# Varying an antibody Fv against ribosomal protein uS9

The starting design is an antibody Fv modelled against a patch of helices and loops on bacterial uS9, a protein of the small ribosomal subunit. Nothing here is measured: the structures are predicted, and each effect on binding is judged from how a computational model rates the interface.

Target sequence: MTKTGQNQDYTHAVGRRKTAVARVRIINDKSKGLNITVNGKDFKEYFPYFQWQETILAPLKVAGRENITISVRVAGGGQRGQADSVGHGISRALLKTDETLRPNLKKEKLLTRDSRKKERKKPGLKKARKAPQWSKR

Starting design: VH: QVQLVQSGAEVKKPGASVKVSCKAFGYTFTSYYIHWVRQAPGQGLEWVGWIFMAIAFTNYAQKFQGRVTMTRDTSISTAYMELSRLRSDDTAVYYCARSYSASTGLDIWGQGTMVTVSS VL: DIQMTQSPSSVSASVGDRVTIACRASESVENFLNWYQQRPGKAPQLLIYAASTLQSGVPSRFSGSGSGTDFTLTINSLQPEDFATYYCQQMYKSQATFGGGTKLEIK

Folding the sequences together gives this model.
Amino acid sequence: MTKTGQNQDYTHAVGRRKTAVARVRIINDKSKGLNITVNGKDFKEYFPYFQWQETILAPLKVAGRENITISVRVAGGGQRGQADSVGHGISRALLKTDETLRPNLKKEKLLTRDSRKKERKKPGLKKARKAPQWSKR
Amino acid sequence: QVQLVQSGAEVKKPGASVKVSCKAFGYTFTSYYIHWVRQAPGQGLEWVGWIFMAIAFTNYAQKFQGRVTMTRDTSISTAYMELSRLRSDDTAVYYCARSYSASTGLDIWGQGTMVTVSS
Amino acid sequence: DIQMTQSPSSVSASVGDRVTIACRASESVENFLNWYQQRPGKAPQLLIYAASTLQSGVPSRFSGSGSGTDFTLTINSLQPEDFATYYCQQMYKSQATFGGGTKLEIK
Repeated sequence: MTKTGQNQDYTHAVGRRKTAVARVRIINDKSKGLNITVNGKDFKEYFPYFQWQETILAPLKVAGRENITISVRVAGGGQRGQADSVGHGISRALLKTDETLRPNLKKEKLLTRDSRKKERKKPGLKKARKAPQWSKR
Repeated sequence: QVQLVQSGAEVKKPGASVKVSCKAFGYTFTSYYIHWVRQAPGQGLEWVGWIFMAIAFTNYAQKFQGRVTMTRDTSISTAYMELSRLRSDDTAVYYCARSYSASTGLDIWGQGTMVTVSS
Repeated sequence: DIQMTQSPSSVSASVGDRVTIACRASESVENFLNWYQQRPGKAPQLLIYAASTLQSGVPSRFSGSGSGTDFTLTINSLQPEDFATYYCQQMYKSQATFGGGTKLEIK
């Protein structure tokens, strides 16, 4: 869905995680490079943690988008929940721009608001796992 | 099997630029980050930046912002680091190394490329 | 940026000894802390990631512990090939940083 104002077209979507809500706009412009702002700041300044940046970049990896401008307004929840909601919102916005992305976004579980990974906290009984996906694959 | 192979040593004058290549073998290149890490003679390791191979997204250490550019060519599984306006304190071995994610470390390293900046 | 401080800067020990190396972060890095070994003239090699997870192929005499700001690398029963410099590194913030290194010399 595209909305025009201030001489720019954009596609918008909403991402959610618990109480966090991200209002995402993919701006149709010719700018080179990846430009993502969150609440008026560069997303790396707003989310300075590598793991949360990975969450936000995941849908762009699936879409193969190297040149894109994204503006996000996020509220509610904690910063981790906000990062998740942003990733979710970007996935939904990308889908609106290109429906052919649906199988891959779905395969990576990027279209669900509750893409949890809690169930596999065990490489064992007590094996504390937080993010043990040590690239074993 | 899995390896990163870097281009050969370079000798440059102050003010010049250098571009180091890092060719990947034996794994899915676009699933990983490539980090660049340098080591001046007799000194420790210094992180220069990373590039996410899937979309060429980059993050540079602040001291190199404006002087470093990281790129890649996925058709030949090769990452590049270009450092401009060289000065004598840029003399170092430059390593490329891969990581899968924030939680997995730099598990495969290139052999290093010596860059000498002589005044 | 998160500053990583290693201690000691160098240590001498005998084959068979137990050696510990400390790494302190200026702020919490949770468990996003890695250890590398660098032998003279060689590229670094990953030993431990996520504070305590041993990289595949690394001998079990190496272990890592800690979380937050204080971390330790332990080598049980030091071997001659362990003569190297050891670095810690955080990857919690995207501006990754290394510690200053600890040189281990075998007597």

Numbering is sequential along each chain, and antibody residues are marked heavy or light. Target Phe50 sits among heavy Tyr33, Trp50 and Ala102 and light Met91 and Ser94. CDR-L3 follows the target backbone from Pro48 to Phe50, while CDR-H2 covers a largely nonpolar surface that includes target Leu34, Phe43, Leu57 and Leu60. From the framework, heavy Arg72 forms a salt bridge with target Glu66.

Each round is compared with the parent sequence, meaning the best design up to that point.

## Round 1: light T53M

Light Thr53, in CDR-L2, has no stable contact with the target. Replacing it with methionine leaves computed binding about level, and the parent sequence stays. The pose shifts and heavy Ile55 reaches target Glu66, but the methionine finds no lasting partner, which probably explains the neutral result.

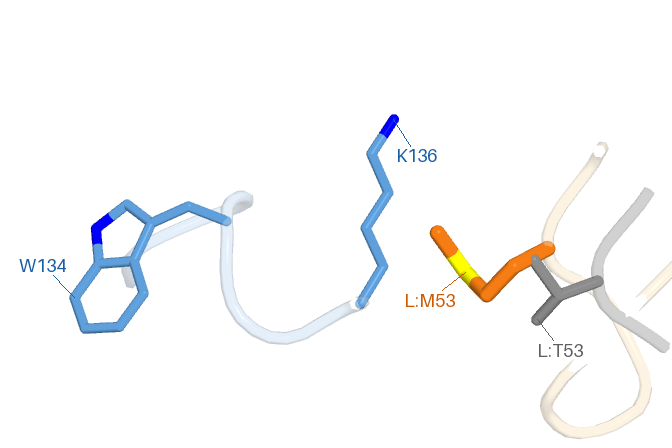
Light T53M with target Trp134 and Lys136, showing the old side chain in gray, the new one in orange and the target in blue. The close-ups each come from a single predicted structure, whose polar contacts are dashed; the text goes by what most predictions agree on, which may be fewer bonds.

## Round 2: heavy F57Y

Heavy Phe57, in CDR-H2, rests against target Leu34, Phe43, Lys44 and Leu57. With tyrosine in its place, computed binding goes up, and the mutation is carried forward.

The ring keeps the same neighbours and adds a hydrogen bond to target Lys44, while heavy Ile55 gains contact with target Glu66. Tyrosine probably suits this site because it offers a polar group to the lysine without giving up aromatic packing.

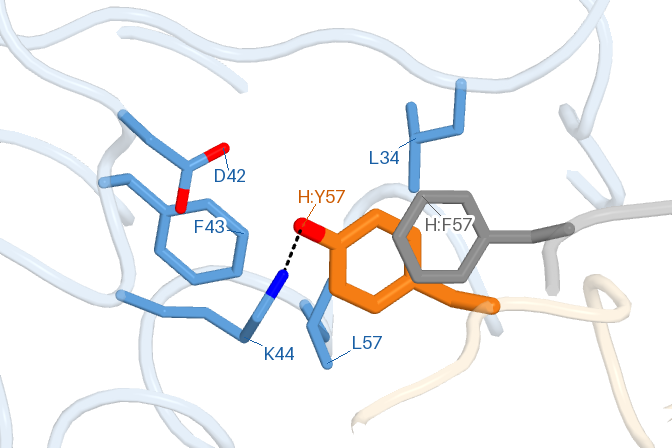
Heavy F57Y with target Leu34, Phe43, Lys44 and Leu57.

## Round 3: heavy Y32F + S103E

Neither heavy Tyr32 in CDR-H1 nor heavy Ser103 in CDR-H3 consistently touches the target. The double mutant scores below the parent sequence and is dropped. Heavy Glu103 makes a hydrogen bond to target Gln51, and in the shifted pose heavy Ile55 meets target Leu34. These added contacts do not explain the decline, and either mutation could be responsible.

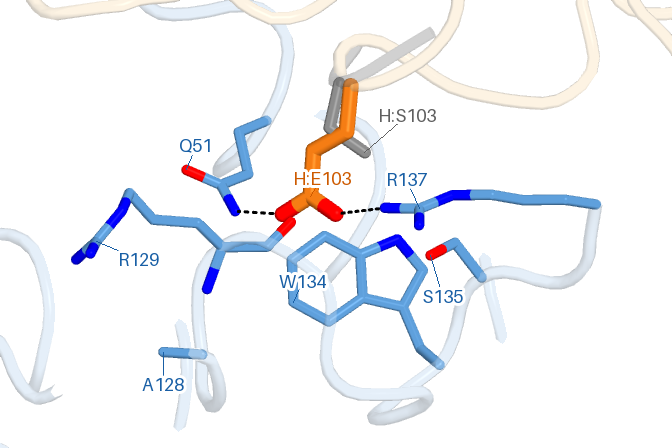
Heavy S103E with target Gln51, Arg129, Trp134 and Arg137, the old binder superimposed on the new pose.

## Round 4: heavy Y33R + N59E

Heavy Tyr33 lies against target Phe50, and heavy Asn59 against target Lys44. Introducing charges at both positions is predicted to be severely damaging, so the pair is rejected. No reliable pose emerges. Trading an aromatic neighbour of target Phe50 for arginine is a plausible cause, but its effect cannot be separated from that of the glutamate.

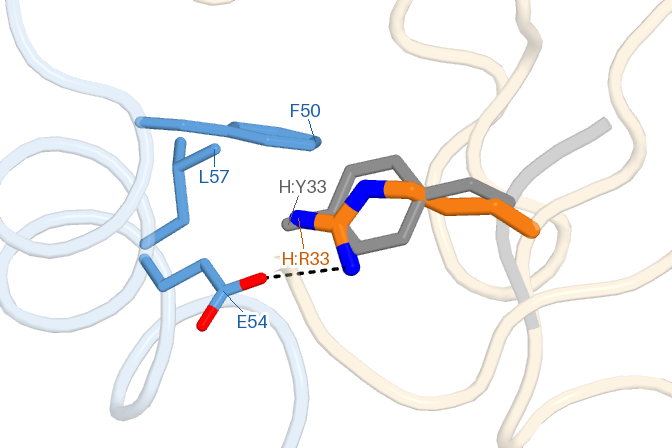
Heavy Y33R with target Phe50, Glu54 and Leu57.

## Round 5: light Y92I

Light Tyr92, in CDR-L3, touches target Tyr49 and forms a main-chain hydrogen bond with target Phe50. The isoleucine variant comes out ahead in the prediction and becomes the parent sequence.

Both interactions persist, and heavy Ile55 picks up target Gly64. The local contacts therefore offer no clear explanation. One possibility is that a compact, beta-branched side chain favors the backbone shape needed for the hydrogen bond.

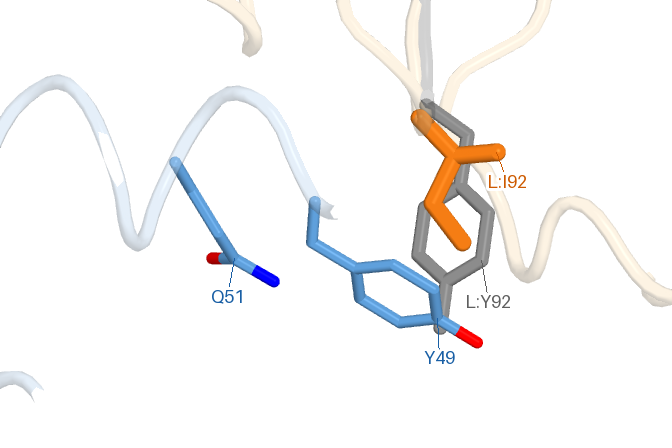
Light Y92I with target Tyr49 and Gln51.

## Round 6: heavy F52D + light I92Y

Heavy Phe52 covers target Leu57 and Lys61, while light Ile92 engages target Tyr49 and Phe50. When the first becomes aspartate and the second reverts to tyrosine, computed binding goes down. Neither mutation is kept.

Heavy Asp52 forms a salt bridge with target Lys61 but no longer reaches Leu57, and light Tyr92 retains the local contacts. The pose shifts: heavy Ile55 exchanges target Leu60 for Leu57 and Lys61, and light Lys93 leaves target Pro48. The salt bridge may not repay the lost packing, although the reversion could also account for the result.

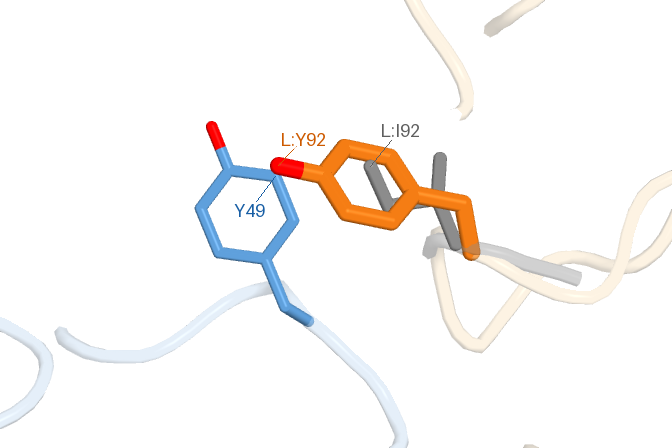
Light I92Y beside target Tyr49.

## Round 7: heavy A54D

Heavy Ala54, in CDR-H2, sits against target Lys61. Aspartate here scores far below the parent sequence and is discarded. The model cannot place this variant with confidence. Although the nearby lysine offers an opposite charge, a carboxylate needs more room than a methyl group and is costly to strip of water, which may make it a poor fit.

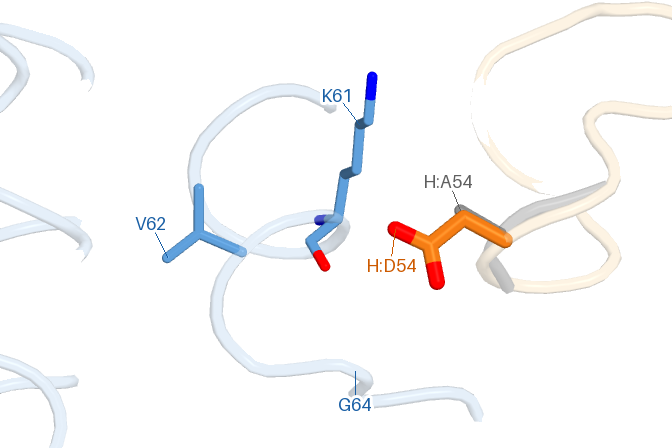
Heavy A54D with target Lys61, Val62 and Gly64, the variant superimposed on the earlier pose.

## Round 8: heavy A56V

Heavy Ala56 only grazes target Glu66. On mutation to valine, computed binding goes down sharply, so alanine stays. The valine makes equally little contact, but the pose moves. Heavy Tyr57 loses its hydrogen bond to target Lys44 and heavy Asn59 loses contact with that lysine, which now bonds to the backbone of heavy Thr58. The branched side chain may act indirectly, by disturbing how CDR-H2 sits.

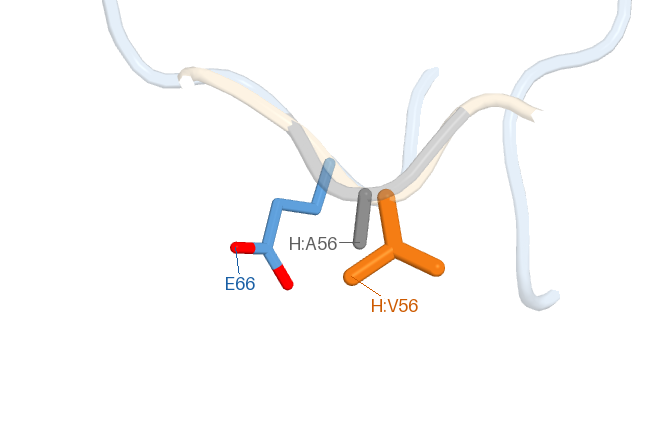
Heavy A56V near target Glu66, the old binder superimposed on the new pose.

## Round 9: heavy S101N

Heavy Ser101, in CDR-H3, makes marginal contact with target Glu54. Asparagine is predicted to be tolerated but brings no advantage, and the parent sequence is unchanged. The contact remains faint, suggesting that one neutral polar residue can stand in for the other.

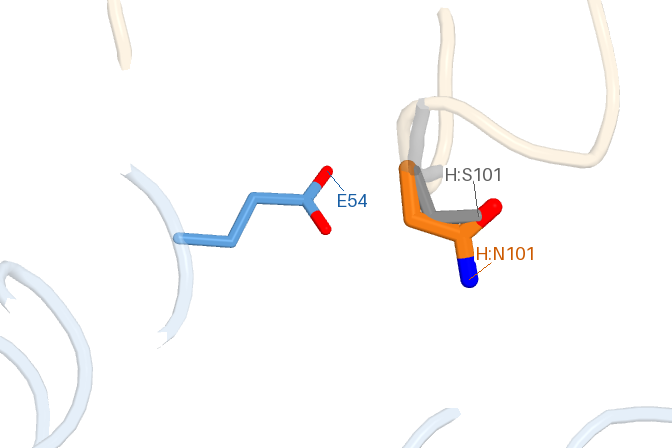
Heavy S101N near target Glu54, the old binder superimposed on the new pose.

## Round 10: heavy I55F

Heavy Ile55 nestles against target Leu60, Gly64, Arg65 and Glu66. The phenylalanine variant comes out far behind in the prediction and is set aside. With no dependable pose, its contacts are unknown. A rigid ring may simply be too large for the space that isoleucine fills.

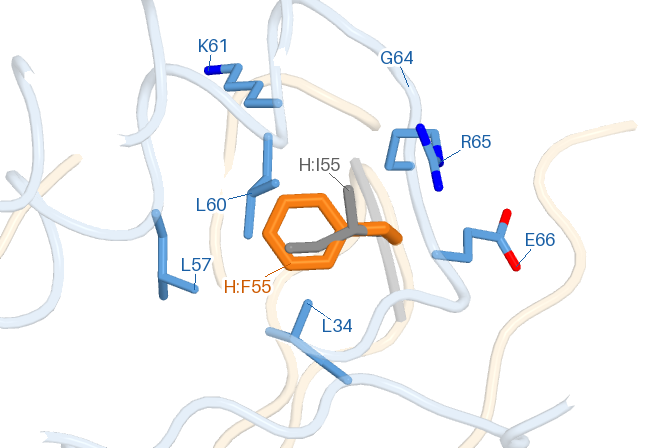
Heavy I55F with target Leu60, Gly64, Arg65 and Glu66.

## Round 11: heavy I55L + light I92V

These conservative mutations alter heavy Ile55, beside target Leu60 and the Gly64 to Glu66 loop, and light Ile92, beside target Tyr49 and Phe50. Together they score far below the parent sequence, which is retained.

Light Val92 preserves the local interactions. Heavy Leu55 keeps target Leu60 but leaves the loop for target Leu34 and Leu57, and heavy Asn59 loses target Lys44. This rearrangement points toward side-chain shape at heavy position 55, though the valine may contribute.

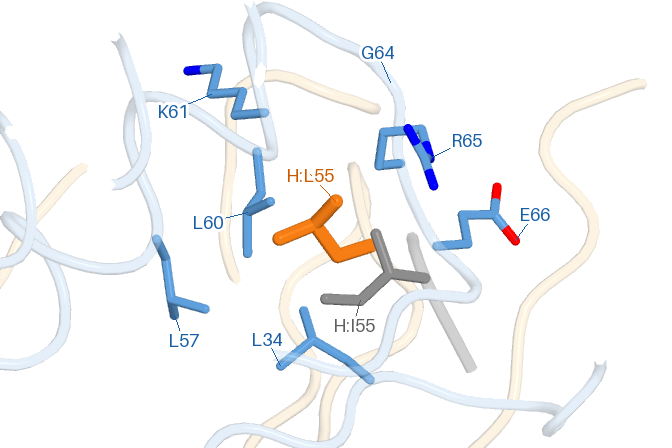
Heavy I55L with target Leu34, Leu57, Leu60 and the Gly64 to Glu66 loop.

## Round 12: heavy N59Y

Heavy Asn59, in CDR-H2, leans on target Lys44. Tyrosine is predicted to be damaging here and is not adopted. It touches the same lysine and gains no other partner, so the contacts leave the loss unexplained.

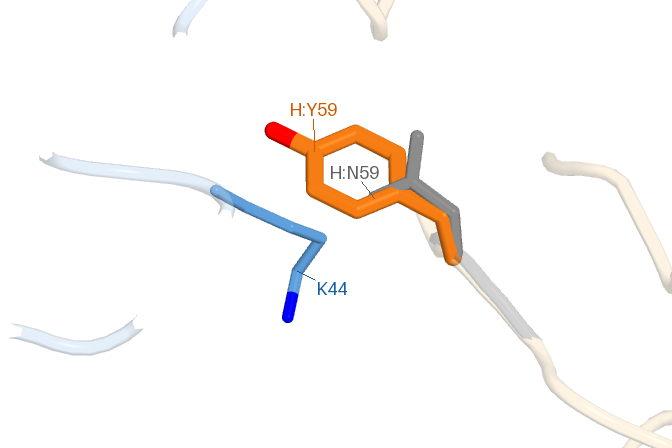
Heavy N59Y beside target Lys44, the old binder superimposed on the new pose.

## Round 13: heavy S101T + light I92P

Heavy Ser101 brushes target Glu54, while light Ile92 contacts target Tyr49 and pairs with the backbone of target Phe50. With threonine and proline in their places, computed binding goes down steeply, and both are dropped. The prediction settles on no trustworthy pose. Proline restricts the backbone and lacks an amide hydrogen, so it could disrupt the CDR-L3 pairing, but a cost from threonine cannot be excluded.

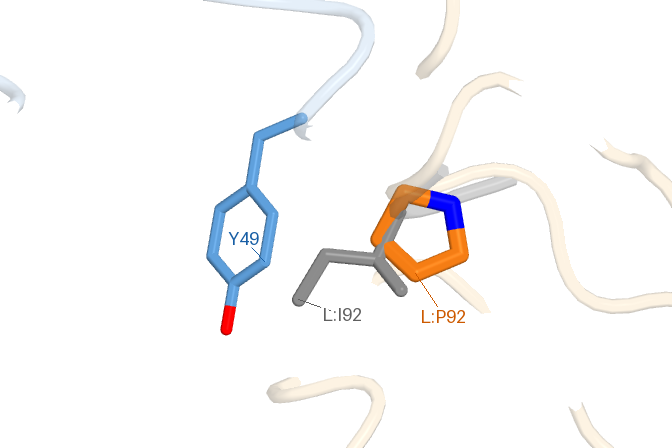
Light I92P beside target Tyr49, the variant superimposed on the earlier pose.

## Round 14: heavy S101E + light E30D

Both original residues are peripheral: heavy Ser101 just reaches target Glu54, and light Glu30 skims target Tyr49, Gln51 and Arg80. The variant comes out behind in the prediction and is not kept. In a shifted pose, heavy Glu101 lies close to the similarly charged target Glu54, while the shorter light Asp30 has no stable contact. Repulsion is a likely contributor, perhaps along with the lost reach.

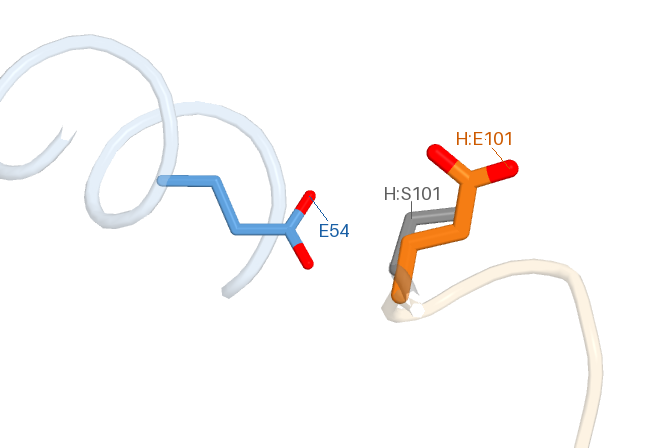
Heavy S101E near target Glu54.

## Round 15: heavy S31D + T58A

Heavy Ser31, in CDR-H1, has only glancing contact with target Lys61, as does heavy Thr58 with target Lys44. The pair of mutations is predicted to be advantageous, and both enter the parent sequence.

Heavy Asp31 forms a salt bridge with target Lys61, whereas heavy Ala58 has no regular partner. Heavy Tyr33 gains target Glu54, and heavy Ile55 loses target Gly64. The salt bridge is an attractive explanation because, unlike the aspartates at heavy positions 52 and 54, this one replaces no packing residue. Neither mutation is tested alone, however, so the credit belongs to the pair.

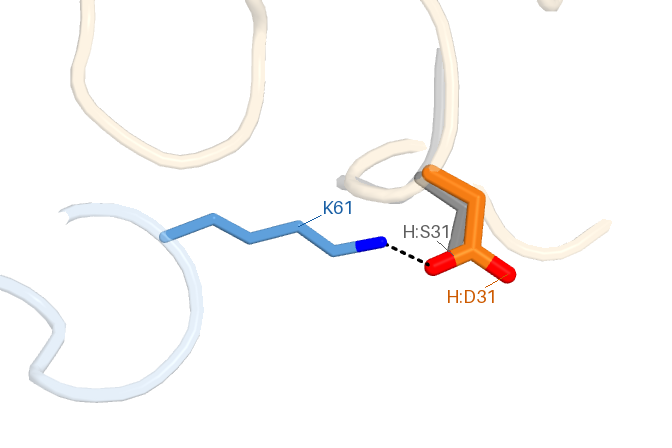
Heavy S31D beside target Lys61.

## Round 16: light I92Y

Light Ile92, still engaging target Tyr49 and Phe50, now reverts to tyrosine with no accompanying mutation. The variant scores below the parent sequence, so isoleucine remains. The unchanged contacts do not reveal why, but the result agrees with round 5. It also suggests that the reversion contributes to the loss in round 6, leaving the effect of heavy F52D unresolved.

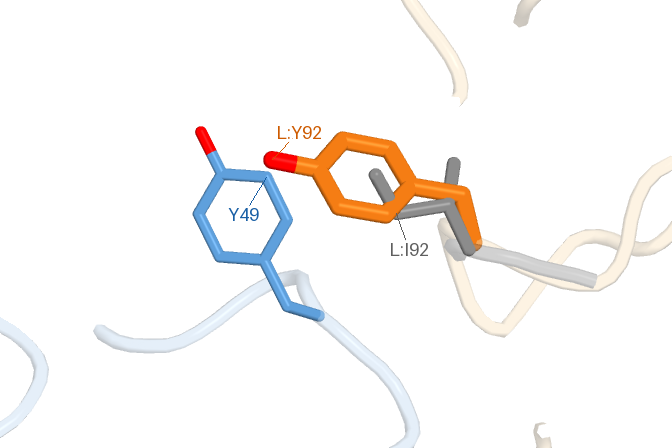
Light I92Y beside target Tyr49, the old binder superimposed on the new pose.

## Round 17: heavy Y57V

Heavy Tyr57 spans target Leu34, Phe43, Lys44 and Leu57 and forms a hydrogen bond to the lysine. Computed binding goes down with valine, and tyrosine is retained. Heavy Val57 reaches only target Leu57, which heavy Ile55 now touches too. Valine is hydrophobic but appears too short to cover this surface, and its side chain cannot form the hydrogen bond.

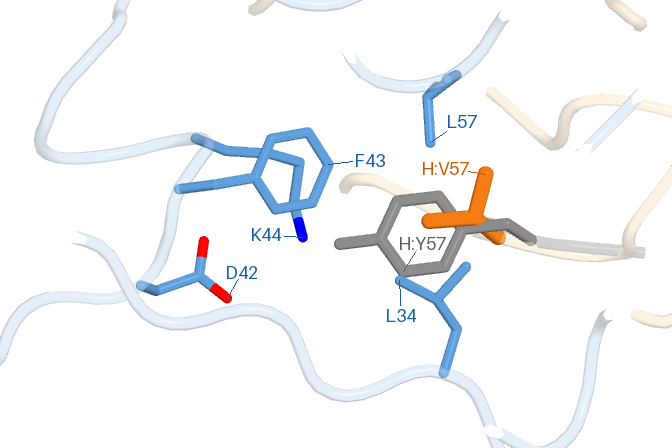
Heavy Y57V with target Leu34, Phe43, Lys44 and Leu57.

## The final design: heavy S31D + F57Y + T58A + light Y92I

The highest-ranked variant is that of round 15. Its predicted binding is far above that of the starting design, and its interface is modelled with confidence.

Final design: VH: QVQLVQSGAEVKKPGASVKVSCKAFGYTFTDYYIHWVRQAPGQGLEWVGWIFMAIAYANYAQKFQGRVTMTRDTSISTAYMELSRLRSDDTAVYYCARSYSASTGLDIWGQGTMVTVSS VL: DIQMTQSPSSVSASVGDRVTIACRASESVENFLNWYQQRPGKAPQLLIYAASTLQSGVPSRFSGSGSGTDFTLTINSLQPEDFATYYCQQMIKSQATFGGGTKLEIK

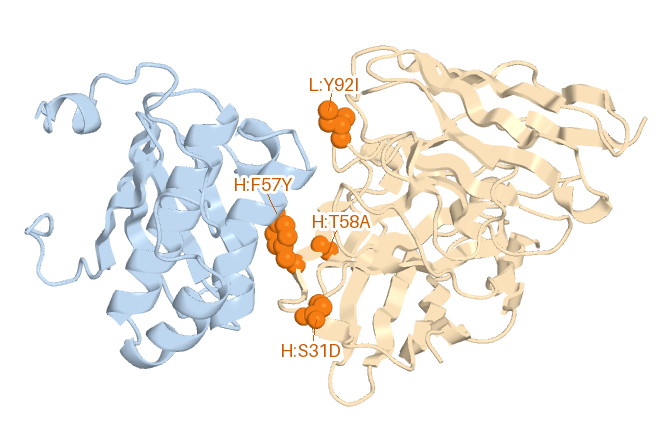
The final complex, with the target in pale blue, the binder in pale orange and side chains that differ from the start as orange spheres.

## What this target wants from a binder

The predictions favor an aromatic and nonpolar surround for target Phe50, supplied by heavy Tyr33, Trp50 and Ala102 and light Met91. Alongside it, light position 92 pairs with the target backbone and does better with isoleucine than with tyrosine, while light Ser94 forms a hydrogen bond to target Gln53.

In CDR-H2, they favor tyrosine at heavy position 57, which covers the nonpolar surface and bonds to target Lys44. The best variants also keep heavy Phe52, the beta-branched Ile55, the small Ala54 and Ala56, and Asn59. Charge pairs complete the modelled interface, with heavy Arg72 facing target Glu66 and heavy Asp31, introduced together with Ala58, facing target Lys61.

The predictions argue against aspartate at heavy position 54, added bulk at heavy positions 55, 56 and 59, and a short side chain at heavy position 57. Arginine at heavy 33, leucine at heavy 55, an acid facing target Glu54 and proline at light 92 also look unfavorable, though that evidence comes only from paired mutations.